A nanobody against a Streptomyces MarR family regulator

The target was a DNA-binding MarR family transcriptional regulator from Streptomyces netropsis, possibly a single domain of it: MTTTATTAPANPDNTAVATQPIGYWSTATSKTVLQYIQSAMARLDITQPHWWVINHVNDSDEGLTRDELRVRLGVFVDNGQEMVGRAADGLLARGWLTADATGRLRLTDTGQEARGLIKERVDGLRAEIHEGIPDEEYVIALSVLQRMIRNVEAKAAQA

The starting binder was a nanobody of 125 residues: DVQLVESGGGSVQAGGSLRLSCAASGKSIFNMVVGWFRQAPGKEREGVAAGFAVLSKTYYADSVKGRFTVSLDNAENTVYLQMNSLKPEDTALYYCAAYKLDDLSFSGLSALGYWGQGTQVTVSS

The site was largely helical, with target V71, V75 and F76 forming a hydrophobic patch near H56, R72 and Q81. The nanobody met it with all three CDR loops and part of its framework. Residues are numbered sequentially along each chain, not by an antibody scheme. All structures and binding changes here were computed, and none was measured in the lab.

The first variant changed A to W at position 50 and Y to Q at position 99, and predicted binding was greatly diminished. Binder A50, in CDR2, had rested against target V71, and Y99, in CDR3, against target R72. The variant had no reliable pose. Tryptophan may have crowded a space suited to alanine, but losing the tyrosine ring could also have mattered.

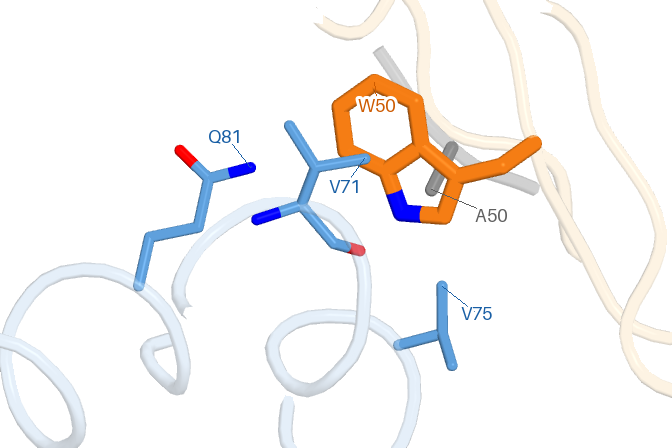
A to W at binder position 50, with the old side chain gray, the new one orange, and target V71, V75 and Q81 blue. Here and below, any dashes link polar atoms that lie close in one sampled model; a bond that most other predictions lack is treated as absent in the text.

Changing A to F at position 50 and Y to I at position 59 was predicted to be unfavorable for binding. In CDR2, binder Y59 had lain against target R70, V71 and Q81, whereas isoleucine only grazed V75. Binder F50 met target V75 instead of V71, and framework F37 lost target E68, suggesting that the nanobody had shifted.

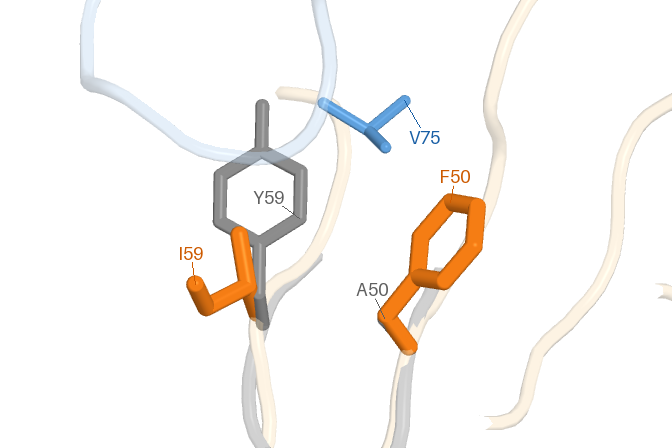
Y to I at position 59 and A to F at position 50 near target V75, with the old binder laid onto the new pose.

For predicted binding, S to T at position 56 with F to D at position 106 was very harmful. Binder S56 had hardly touched the target, but F106, in CDR3, had nestled among target I37, V122, L125, R126 and I129. No dependable pose emerged. Placing a charge in those mostly greasy surroundings was the likelier cause.

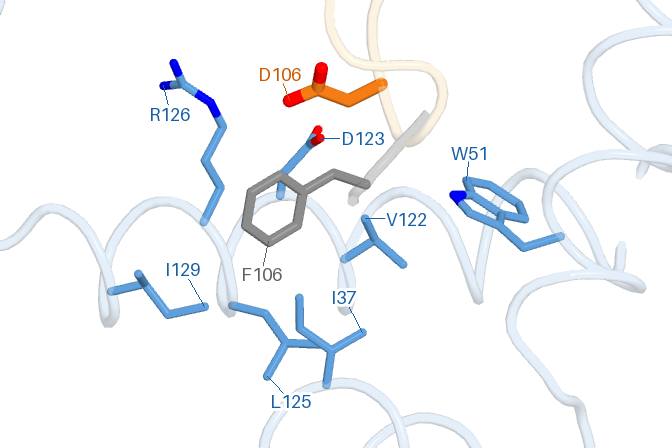
F to D at position 106, overlaid on the earlier pose, with target I37, V122, L125, R126 and I129.

With Y to W at position 59 and F to I at position 106, the binder was expected to bind about as tightly. Binder W59 kept the tyrosine's partners and added a hydrogen bond to target Q81. Binder I106 stayed in the same hydrophobic area but lost target I129 and a backbone hydrogen bond to W51. Gains and losses may have cancelled, and the starting sequence remained the working design.

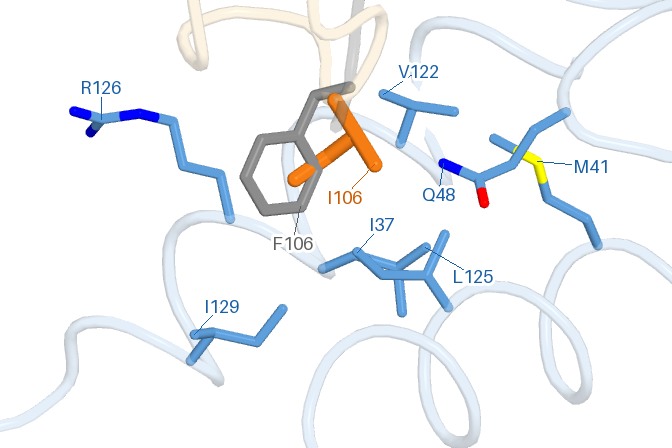
F to I at position 106, with target I37, V122, L125 and R126.

With L to Y at position 101 and D to K at position 102, the modelled binder held the target more firmly. Binder L101, in CDR3, had leaned on target F76. Tyrosine kept that contact, reached H56 and hydrogen-bonded to the backbone of R72, as suits a ring tipped with a hydroxyl. Position 102 made no lasting contact either way, so the tyrosine was the more plausible contributor, though it was not tested alone. Both changes entered the working design.

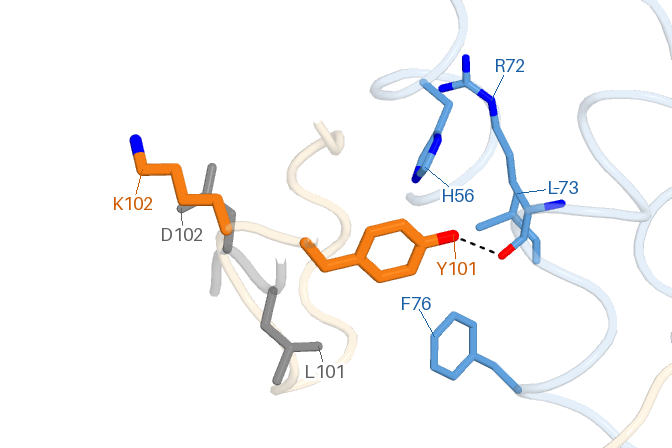
L to Y at position 101 and D to K at position 102, with target H56, R72, L73 and F76.

Under V to H at position 33 and L to H at position 109, the predicted interaction was strongly disfavored. Binder V33, in CDR1, had sat against target V75 and F76, while L109, in CDR3, only brushed N55 and H56 in the working design. The model found no convincing pose. A larger, polar ring at position 33 may have fitted poorly on the hydrophobic patch.

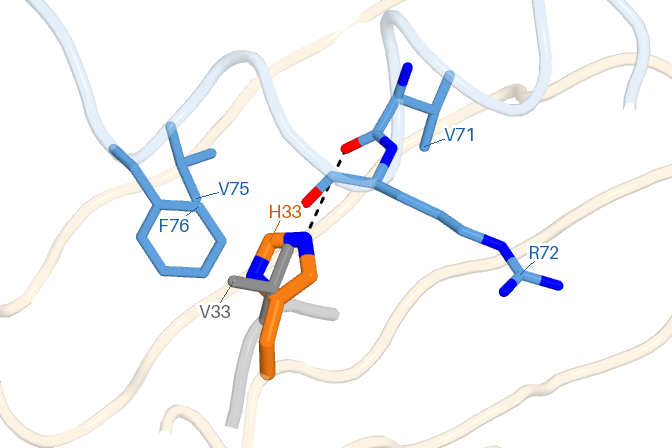
V to H at position 33, with target V71, R72, V75 and F76.

The next variant changed F to H at position 52 and S to K at position 110, and predicted binding was roughly preserved. In CDR2, histidine covered target V75 and F76 as phenylalanine had. In CDR3, binder S110 had pressed against target H56 and D59, but lysine scarcely reached D59 despite its opposite charge. Neither change was kept.

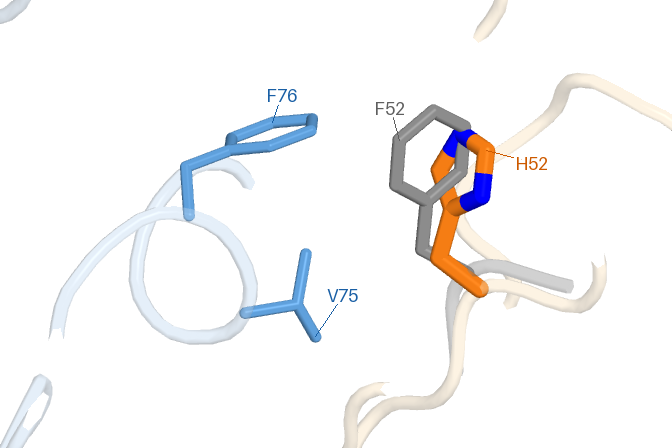
F to H at position 52, with target V75 and F76.

Changing Y to E at position 59 and S to H at position 110 was predicted to be very unfavorable. Binder Y59 had spanned target R70, V71, G74, G80 and Q81, with a hydrogen bond to Q81. Glutamate met only G74 and V75, and binder H110 made just a glancing contact with target D59. Losing the broad aromatic face probably cost much, though position 110 may have shared the blame.

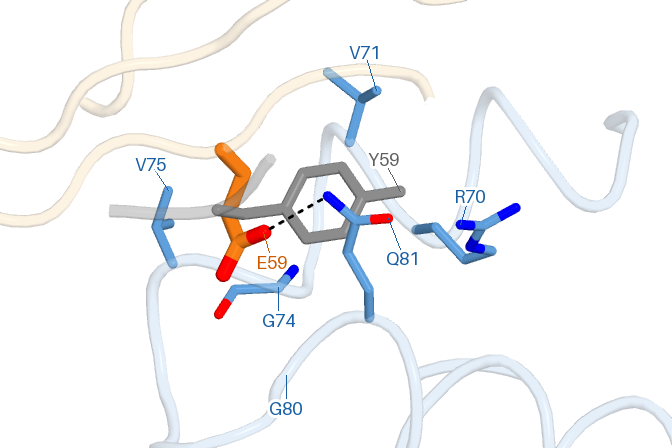
Y to E at position 59, with target R70, V71, G74, V75, G80 and Q81.

For modelled binding, A to V at position 50 with Y to S at position 101 was very harmful, and no trustworthy pose remained. Serine was presumably too short to bridge target H56, F76 and the R72 backbone as tyrosine had. Valine also added bulk where binder A50 had met target V71.

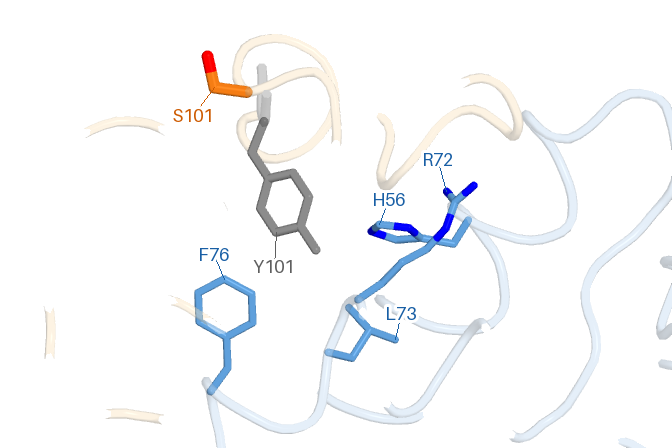
Y to S at position 101, overlaid on the earlier pose, with target H56, R72, L73 and F76.

With Y to S at position 99 and G to E at position 108, the binder was expected to bind far less tightly. Binder Y99 had lain against target R72, and G108, in CDR3, had made a backbone hydrogen bond to target N55. The pose became uncertain. Either removing the ring or restricting a flexible glycine position could have been responsible.

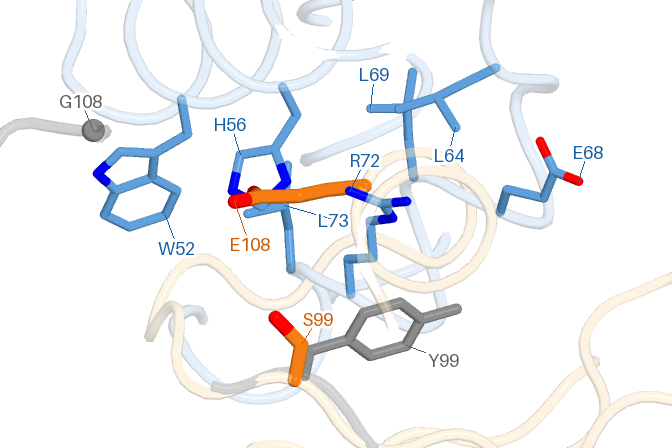
G to E at position 108 and Y to S at position 99, overlaid on the earlier pose, with target W52, H56, E68 and R72.

With Y to R at position 99 and F to Y at position 106, the modelled binder held the target less firmly. Binder R99 still touched target R72 but brought like charges together. Binder F106 had only skimmed the target in the working design, whereas Y106 settled against target I37, R126, I129 and H130, hydrogen-bonding to H130 and, through a backbone bond, to W51. Repulsion at position 99, or weaker contact around target G80 and Q81, may have outweighed those gains.

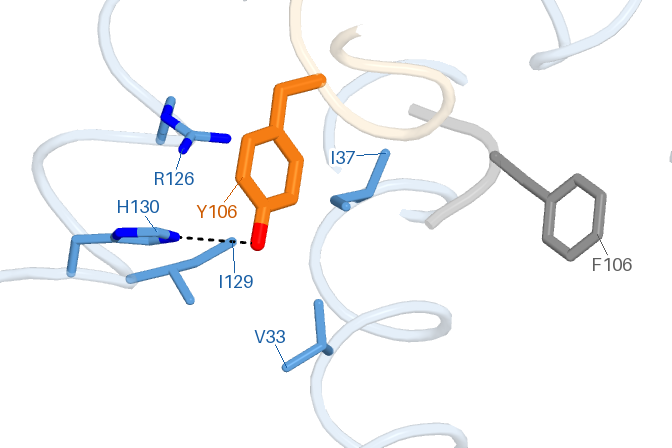
F to Y at position 106 near target I37, R126, I129 and H130, with the old binder laid onto the new pose.

Under Y to R at position 59 and A to G at position 111, the predicted interaction was strongly disfavored, with no reliable pose. Binder A111, in CDR3, had only brushed target H56 and R72. The likelier problem was replacing the broadly packed Y59 ring with a flexible, positive side chain near target R70.

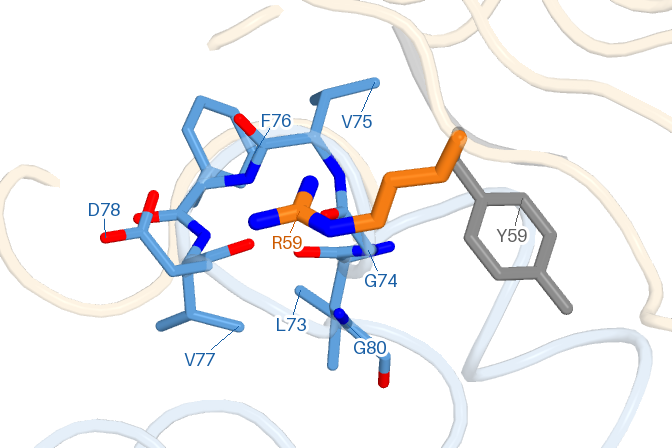
Y to R at position 59, overlaid on the earlier pose, with target G74, V75, F76, D78 and G80.

Another variant changed G to R at position 51 and Y to W at position 101, and predicted binding was greatly diminished. Position 51, in CDR2, only grazed target V75 either way, so its contacts explained little. Binder W101 kept target F76 but lost H56 and the hydrogen bond to the R72 backbone. A larger ring apparently could not stand in for tyrosine, although the arginine may also have disturbed its own loop.

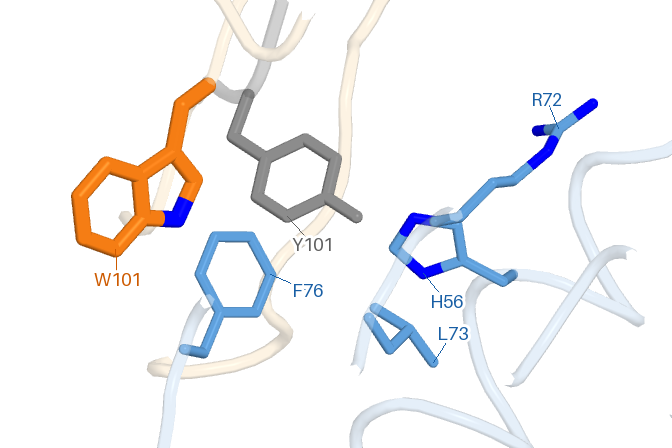
Y to W at position 101, with target H56, R72, L73 and F76.

Changing F to L at position 52 and L to G at position 109 was predicted to be favorable. Binder L52 kept the contacts with target V75 and F76. Where L109 had made little contact, glycine formed a backbone hydrogen bond to target H56, and binder S107 gained one to N55. Removing the side chain may have let CDR3 settle closer to the helix, though the two changes were not separated. Both entered the working design.

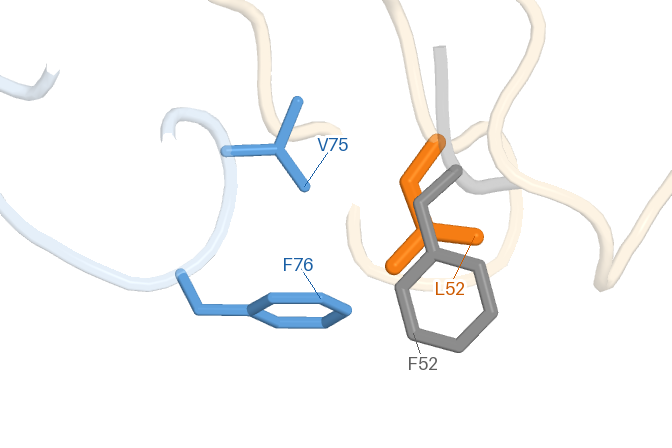
F to L at position 52, with target V75 and F76.

For predicted binding, F to D at position 30 with G to F at position 109 was harmful. Binder F30, in CDR1, had rested on target I149 and E153, while aspartate merely brushed R150. Binder F109 lost the backbone hydrogen bond to target H56, and S110 lost its hydrogen bond to target D59. Either the missing ring in CDR1 or the added bulk in CDR3 could explain the result.

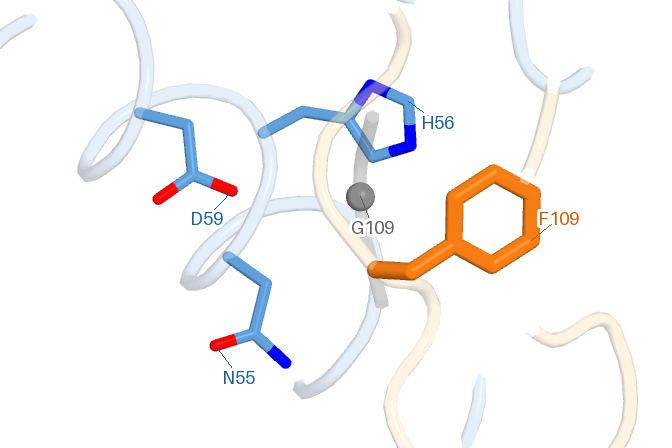
G to F at position 109, with target N55, H56 and D59.

The best design overall carried L to Y at position 101, D to K at position 102, F to L at position 52 and L to G at position 109. It had a confidently modelled interface and was predicted to bind far better than the start.

Its sequence was: DVQLVESGGGSVQAGGSLRLSCAASGKSIFNMVVGWFRQAPGKEREGVAAGLAVLSKTYYADSVKGRFTVSLDNAENTVYLQMNSLKPEDTALYYCAAYKYKDLSFSGGSALGYWGQGTQVTVSS

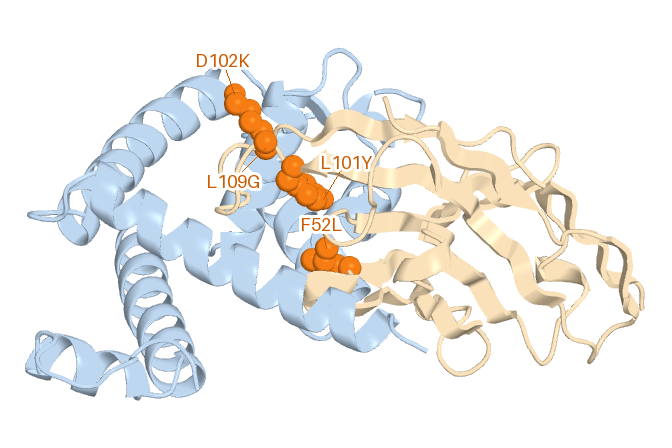
The final complex, with the target pale blue, the binder pale orange, and side chains that differ from the start as orange spheres.

The predictions favor a binder that covers target V71, V75 and F76 with alanine at position 50, valine at 33 and leucine at 52, where rings also fitted. Around that patch they favor aromatic side chains: tyrosine or perhaps tryptophan at 59 for target R70 through Q81, tyrosine at 99 for R72, tyrosine at 101 for H56, F76 and the R72 backbone, and phenylalanine at 30 for I149 and E153. Small residues at 107 to 110 appear to suit hydrogen bonding with target N55, H56 and D59.

They argue against bulk at binder positions 50 and 109, histidine at 33, charges at 30, 59, 99 or 106, and serine or tryptophan at 101. Because every change was made in a pair, each of these preferences is an inference.